# A nanobody against phosphoribosyl-ATP pyrophosphatase

A target tyrosine, set in a helix just past a short loop, met aromatic side chains from each of the starting nanobody's binding loops. It belonged to phosphoribosyl-ATP pyrophosphatase from Halobacterium salinarum. Every structure described here, and every gain, loss or tie, was computed rather than measured.

Target sequence: MSDPLRELFDVIEDRKETMPENSYTASLLADDEKGENAALEKVGEEATEFLLAAKDGDTDELAHEGADVVYHMLVVLAQQDMDVEALLAELDDRR

Starting nanobody: QVQLVESGGGLVQPGGSLRLSCAASGFTISRYFMTWVRQAPGKGPEWIATIFDNGHTAYDDSTKGRFTISRDNAKNTLYLQMTSLKPEDTALYYCAKVDHYNFFTDPIVSLYRGPGTQVTVSS

Structure prediction before any mutation:
């Protein structure tokens, strides 16, 4: 069983390289006005939805919004030419 | 309850223009990927265009430059503006909500669609 976090980041990096047409990830990575800030805005939006789901006690929605936050954060890392391993190393440093 | 109702189809001459509308209820269209698909008699479904929740758009090569997907979030309505229509554009046009998007593969995995609106391009 592969690590879905690292696997997802590999997919995001592939989309960054290939930029396929009908791809949401590619739309976030596009070097235009909509794409350049889109991932940053989505992190904030999904984090808000995550908090609202927690407040409402909606555990299915909480899991979905949590996954969306993580995904968009990974896109931001890729935009900054960072590796997901940098995030994981920071968590390890806090041991 | 999710509903999609397409309208605006009809008979139009080659070279003409038509604007299709898709009224959505039971969900907020700006929170989902929305797409247009068409189906000509005796053929399989053909993807036309997608508008992502971030507002980016994608088009099939055969209609790129002639068709424009857009939305009005205040009216919860999706549009397809068609110009330079050709007889081969004759089809039943559906709007669809993407029910599940697979971040790992990017292809749209499943769609909820309306009943469609007929577009006929003929002299």
């Amino acid at each position: 069983m592969s690590d879905p976090l690292r696997e997802l980041f590999d997919v995001i990096e592939d989309r960054k390289e290939t930029m396929p047409e009908n791809s949401y990830t590619a739309s976030l990575l596009a070097d235009d006005e909509k794409g350049e800030n889109a991932a940053l805005e989505k992190v904030g939006e999904e984090a808000t939805e995550f908090l609202l789901a927690a407040k409402d006690g909606d555990t299915d929605e909480l899991a979905h919004e949590g996954a969306d936050v993580v995904y968009h954060m990974l896109v931001v890392l890729a935009q900054q030419d960072m590796d997901v391993e940098a995030l994981l190393a920071e968590l390890d440093d806090r041991r | 309850q999710v509903q999609l109702v397409e309208s605006g189809g009809g008979l139009v001459q080659p070279g003409g223009s038509l604007r299709l509308s898709c009224a959505a209820s039971g969900f907020t269209i700006s929170r989902y990927f929305m797409t247009w698909v068409r189906q000509a008699p005796g053929k399989g479904p053909e993807w036309i265009a997608t508008i992502f929740d971030n507002g980016h758009t994608a088009y099939d090569d055969s209609t790129k430059g002639r068709f424009t997907i857009s939305r009005d979030n205040a009216k919860n309505t999706l549009y397809l503006q068609m110009t330079s229509l050709k007889p081969e554009d004759t089809a039943l046009y559906y709007c669809a909500k993407v029910d599940h998007y697979n971040f790992f593969t990017d292809p749209i995995v499943s769609l909820y669609r309306g009943p469609g609106t007929q577009v006929t391009v003929s002299s």

Numbering runs sequentially along each chain, without an antibody scheme, and residues are the binder's unless marked as the target's. The tyrosine, target Y24, lay against F33 of CDR1, F52 of CDR2 and Y101 of CDR3. Salt bridges joined D53 to target K42, K64 to target E21, and D106 to target R15. Each mutant was made from the best design so far, called the working design, and compared with it.

## CDR2 and the aromatic contacts

F52→Q, N54→K and A58→Y — predicted call: worse. F52 had rested on target N22, S23, Y24 and S27, N54 had hydrogen-bonded to target S27, and A58 had touched target E21. The mutant could not be placed reliably, so lost aromatic packing was only one possible cause. The starting design was kept.

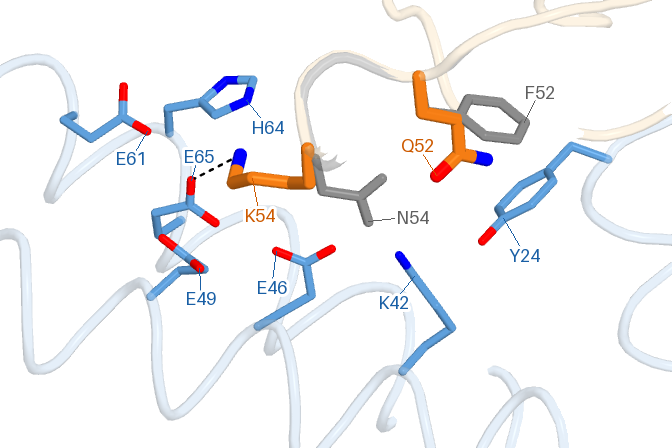
N54→K and F52→Q near target Y24, K42 and H64, with the old binder laid onto the new pose, old side chains gray, new ones orange and target residues blue. Here and below, any dashes link polar atoms that lie close in one sampled model; a bond that most other predictions lack is treated as absent in the text.

Status of N102→D with F103→Y: predicted affinity improved over the working design. F103 had packed against target Y71. Tyrosine kept that contact, reached target Y24 and hydrogen-bonded to target D68, whose carboxylate suits a hydroxyl donor. Position 102 had no lasting contact in either form, making Y103 the likelier contributor, though it was not tested alone. Both mutations were carried forward.

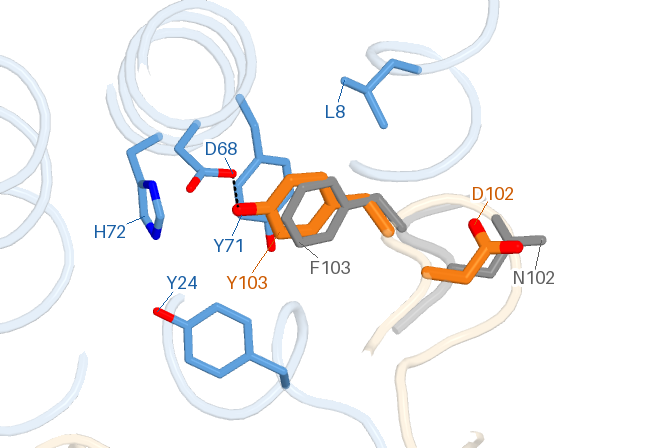
F103→Y and N102→D, with target Y24, D68 and Y71.

Our model estimated that F33→P, Y103→F and I108→T diminished binding. The pose moved, and F103 lay on target L8 and V11 instead of target Y24, D68 and Y71. P33 still touched target Y24, but N54 and H56 let go of target S27, while position 108 stayed out of contact. Proline may have disturbed CDR1 by restricting its backbone. The mutant was dropped.

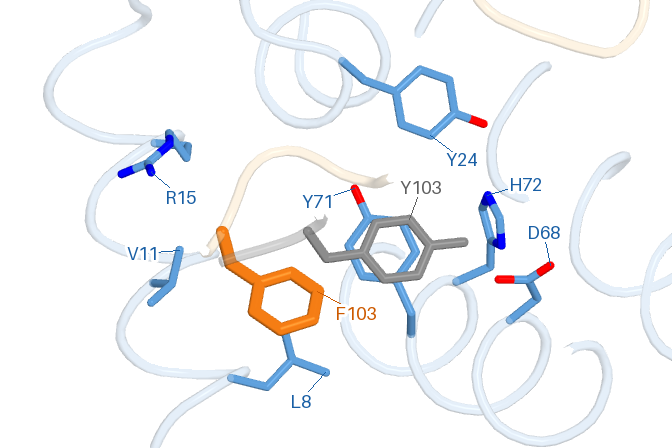
Y103→F among target L8, V11, Y24, D68 and Y71.

Put simply, F52→T, H56→Y and T105→D were predicted to make the binder stick far less tightly. F52 had covered the stretch around target Y24, H56 had touched target S27 and K34 and hydrogen-bonded to target D32, and T105 had only grazed target R15. No dependable pose emerged, perhaps because threonine could not replace a broad ring. Nothing was retained.

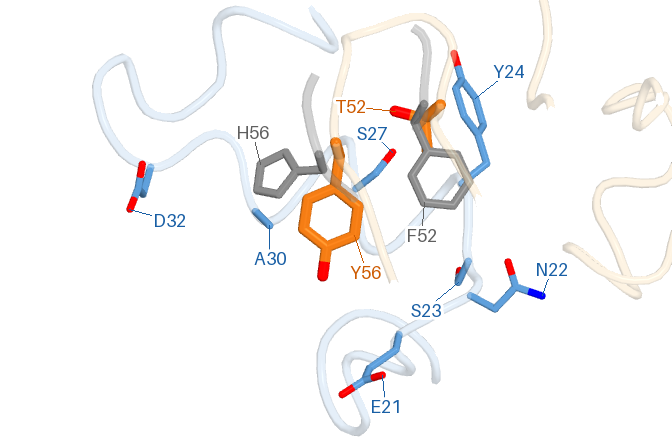
F52→T and H56→Y, with target S23, Y24, S27 and D32.

## CDR3 near target R15 and Y71

Y103→F with D106→E — computed call: about the same. Phenylalanine stayed against target Y24 and Y71 but lost the hydrogen bond to target D68. The longer E106 preserved the salt bridge to target R15 and added hydrogen bonds to target T25 and the backbone of target Y24. These effects may have cancelled, or each may have been small. The working design stood.

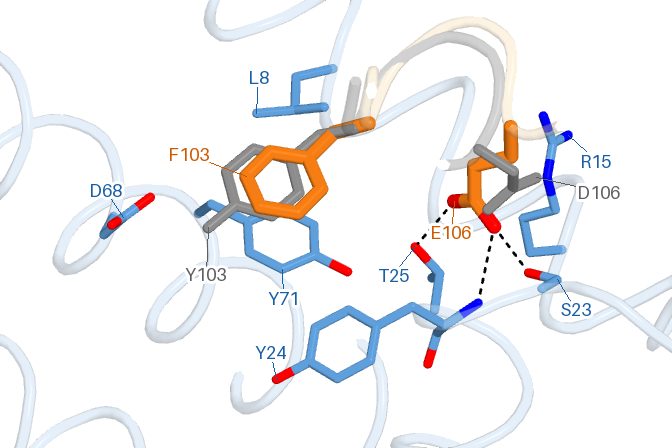
D106→E and Y103→F, with target R15, Y24, T25 and D68.

Status of Y103→V, T105→D and P107→S: modelled affinity rose far above that of the working design. Valine retained only the packing on target Y71, D105 merely brushed target R15, and position 107 had no steady partner. Elsewhere, F104 reached target V11, Y59's backbone bonded to target N22, and D106 bonded to the backbone of target Y24. The local contacts did not explain so large a gain. Removing proline may have let the loop settle, and aspartate may have suited the nearby arginine. All three mutations were adopted.

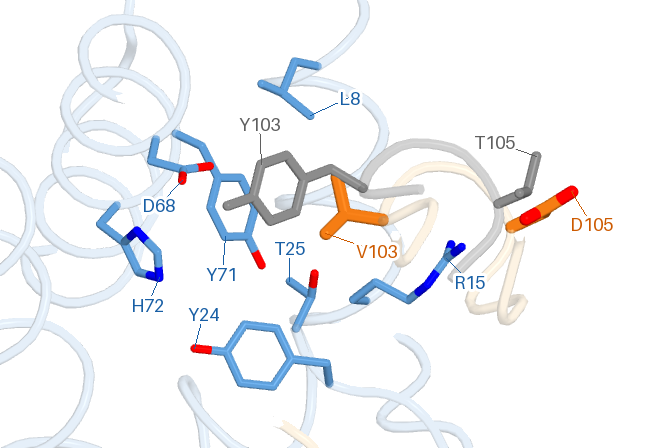
Y103→V and T105→D, with target R15, D68 and Y71.

## The surfaces around target Y24

Our model estimated that F52→Y, D53→F and N54→T left binding essentially unchanged. Y52 preserved the ring packing and hydrogen-bonded to the backbone of target S23. F53 exchanged a hydrogen bond to target Y24 and a salt bridge to target K42 for packing against both, while T54 lost the hydrogen bond to target S27. New contacts plausibly offset the lost ones. The mutations were not kept.

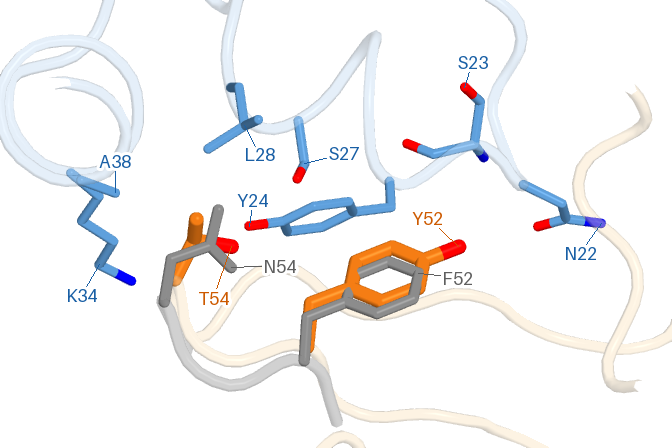
F52→Y and N54→T, with target S23, Y24 and S27.

Put simply, V103→F, S107→P and S110→A made the binder stick much less tightly in the prediction. F103 touched target L8 and D68 as well as target Y71, but D53 lost its salt bridge and the contacts around target N22 were rearranged. Neither position 107 nor 110 held the target, although the returning proline may have constrained CDR3 unfavorably. The mutant was set aside.

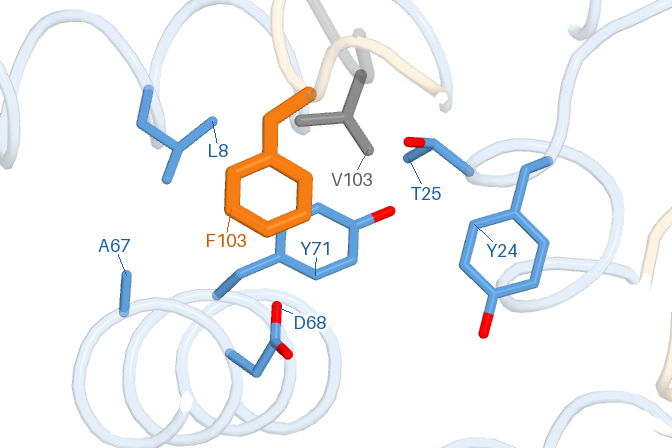
V103→F, with target L8, D68 and Y71.

R31→Y, F52→Q and V103→W — predicted call: far worse. Y31 found target E45 and E49, where arginine had lacked a steady partner. Q52 kept target Y24 but traded packing on target S23 for a hydrogen bond to target S27, and W103 spread across target L8, A67, D68 and Y71. Meanwhile A58 and Y59 released target N22, and K64 lost target E21. The bulkier rings may have pulled the binder off that loop. None was carried forward.

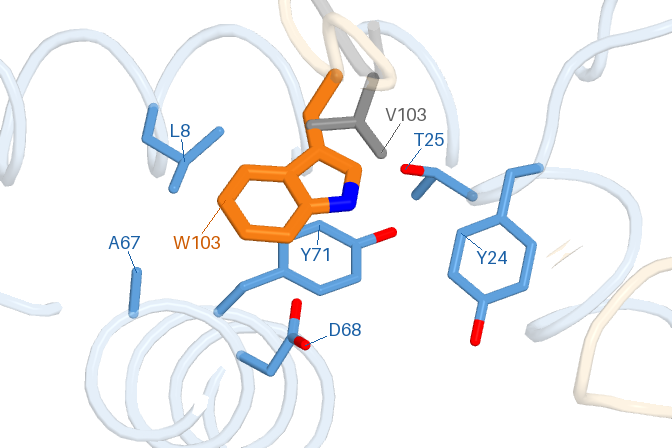
V103→W, with target L8, A67, D68 and Y71.

## The CDR3 rings and the target helices

Status of V103→Y with L111→I: computed affinity improved slightly over the working design. Tyrosine regained packing on target Y24 and the hydrogen bond to target D68, and F104 exchanged target V11 for target P4. Position 111 had no stable contact before or after. Both mutations were kept, and the result suggested that valine had not driven the earlier large gain.

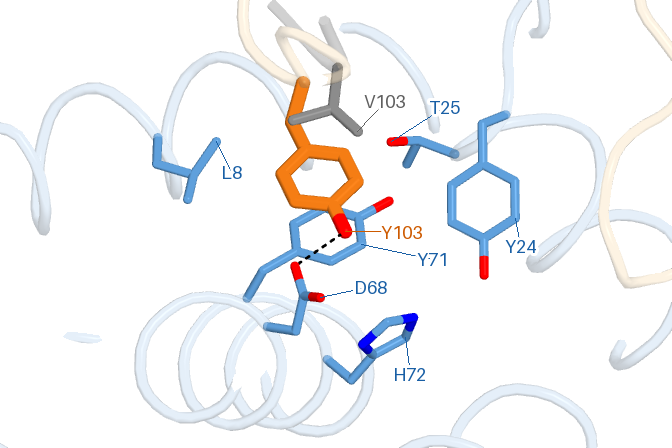
V103→Y, with target Y24, D68 and Y71.

Our model estimated that F52→M, D53→I and F104→T sharply diminished binding. They removed the ring against target S23 and Y24, the charge paired with target K42, and the ring lying along target P4, E7 and L8. With no trustworthy pose, the loss could not be apportioned, although stripping packing from both loops was a reasonable explanation. The working design stayed.

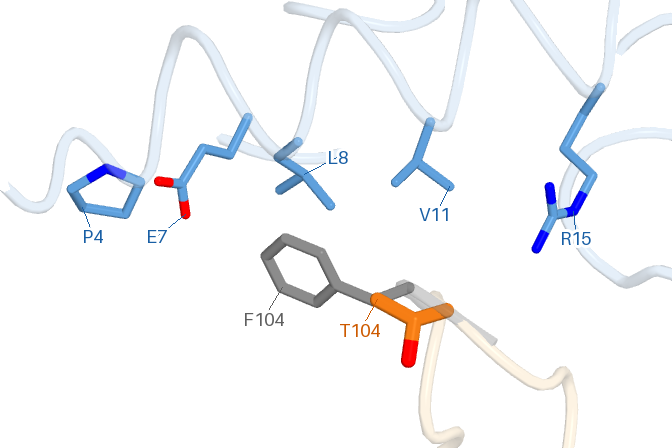
F104→T, with target P4, E7, L8 and R15.

Put simply, D99→L, Y101→F and V109→A were expected to make the binder stick more tightly. Position 99 kept its backbone hydrogen bond to target H64, position 101 stayed on target Y24, and position 109 remained without a partner. D106 even lost a hydrogen bond to target S23, so the contacts did not explain the gain. Shedding a negative charge near an acidic target may have helped. All three entered the working design.

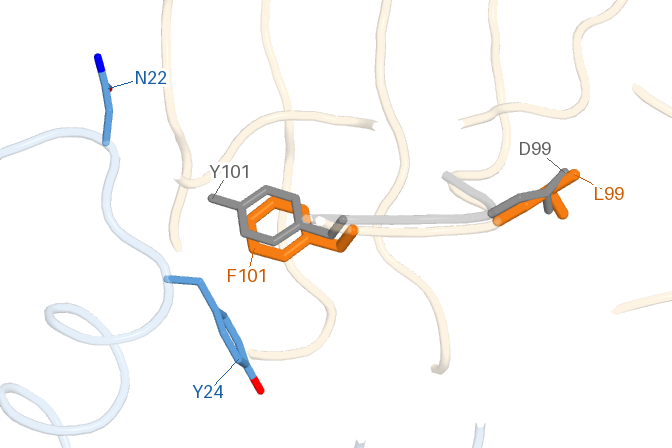
Y101→F and D99→L, with target N22 and Y24.

## CDR1 and the polar side of CDR2

D53→A with H56→A — modelled call: slightly worse. A53 gave up the salt bridge to target K42, and A56 lost histidine's packing on target S27 and D31 and its hydrogen bond to the latter. The cost may have been small because D53 had also sat near the like-charged target E45, and because R31's backbone and N54 formed new hydrogen bonds to target K42 and D31, respectively. Neither alanine was kept.

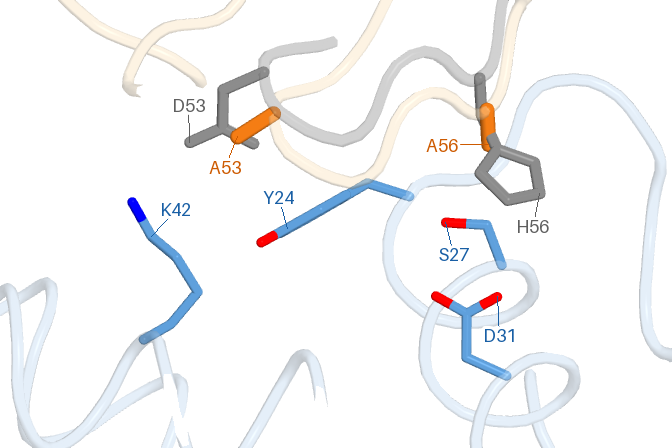
H56→A and D53→A, with target S27, D31 and K42.

Status of R31→N with F33→V: predicted affinity fell far below that of the working design. R31 had by now formed a salt bridge with target E49, which the short, neutral asparagine could not replace. Valine scarcely reached target Y24, where the phenylalanine ring had rested. Either loss could have mattered, and the mutant was discarded.

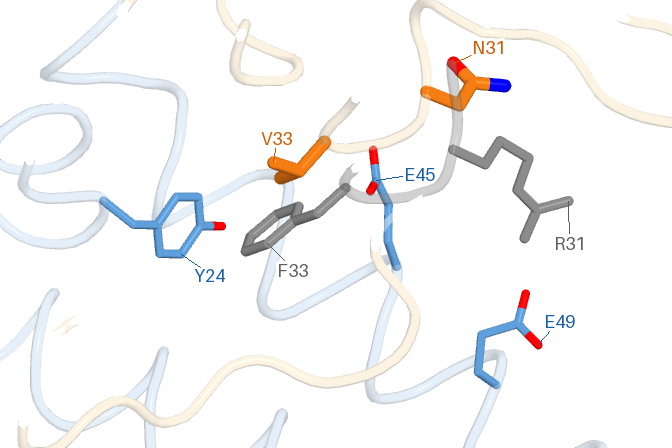
R31→N and F33→V, with target Y24, E45 and E49.

Our model estimated that T57→H and L99→Q did not appreciably change binding. Position 57 only skimmed target N22 in either form. Position 99 bonded to target H64 through its backbone, which probably explained why glutamine could stand in for leucine. H100 lost its packing on target H64 without evident cost. The working design was unchanged.

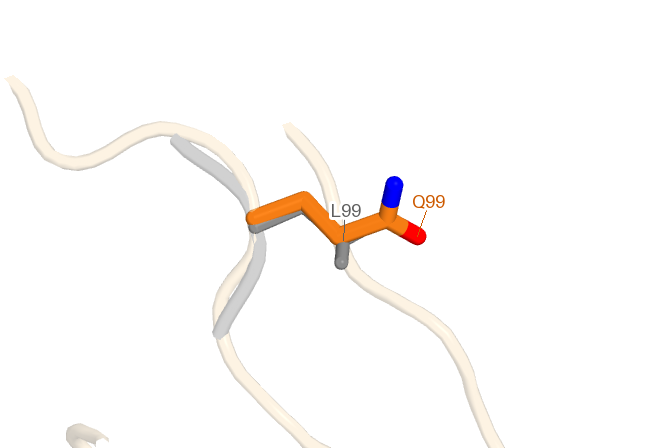
L99→Q, with no target residue near enough to be drawn.

Put simply, F33→L, D53→L and A58→Q were predicted to loosen the binder's hold greatly. The new side chains still met target Y24, K42 and N22, respectively, but L53 could form no salt bridge. R31 lost target E49, and N54 and H56 lost target S27. New contacts from Y32 to target E45 apparently failed to compensate, and the mutations were dropped.

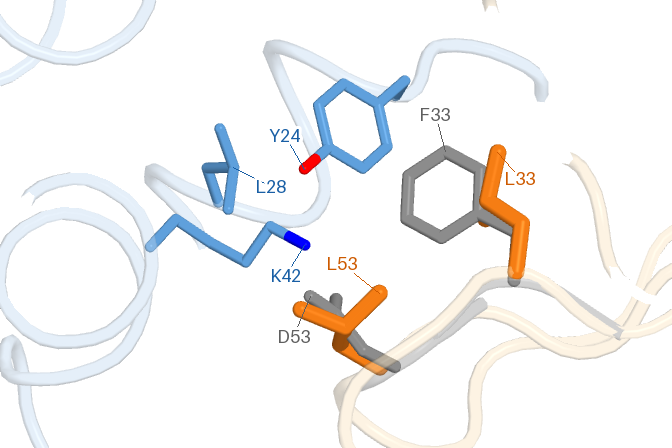
D53→L and F33→L near target Y24, L28 and K42, with the old binder laid onto the new pose.

## The whole interface

The best design overall carried D99→L, Y101→F, N102→D, F103→Y, T105→D, P107→S, V109→A and L111→I, all in CDR3. It was predicted to bind far better than the start, with a confidently modelled interface.

Final nanobody: QVQLVESGGGLVQPGGSLRLSCAASGFTISRYFMTWVRQAPGKGPEWIATIFDNGHTAYDDSTKGRFTISRDNAKNTLYLQMTSLKPEDTALYYCAKVLHFDYFDDSIASIYRGPGTQVTVSS

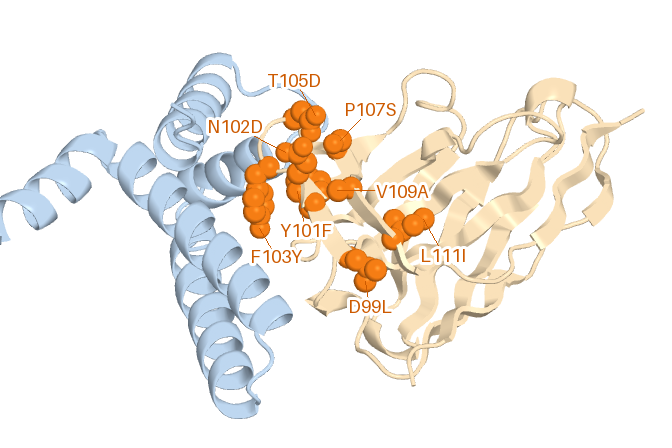
The final complex, with the target pale blue, the binder pale orange and side chains that differ from the start as orange spheres.

Because mutations always came in groups, preferences at single positions remained inferences. The predictions favored aromatic rings at binder positions 33, 52 and 101 around target Y24, and phenylalanine at 104 along target P4, E7 and L8. At 103 they leaned toward tyrosine, which combined packing on target Y71 with a hydrogen bond to target D68, although valine served nearly as well.

Around these rings, the favored design paired opposite charges: R31 with target E49, K64 with target E21, and an acid at 106 with target R15. D53 paired with target K42 but seemed replaceable when other contacts compensated. N54 and H56 supplied hydrogen bonds to target S27 and D31, while positions 59 and 99 bonded through their backbones. Residues with little direct contact also deserved attention, since D105 and S107 arrived with the largest gain.

The predictions disfavored every mutant that removed the aromatic ring at 33, 52 or 104, as well as those that restored proline at 107 or put tryptophan at 103. Above all, they favored keeping the rings around target Y24 and the hold on target E21 and N22 intact while CDR3 was adjusted.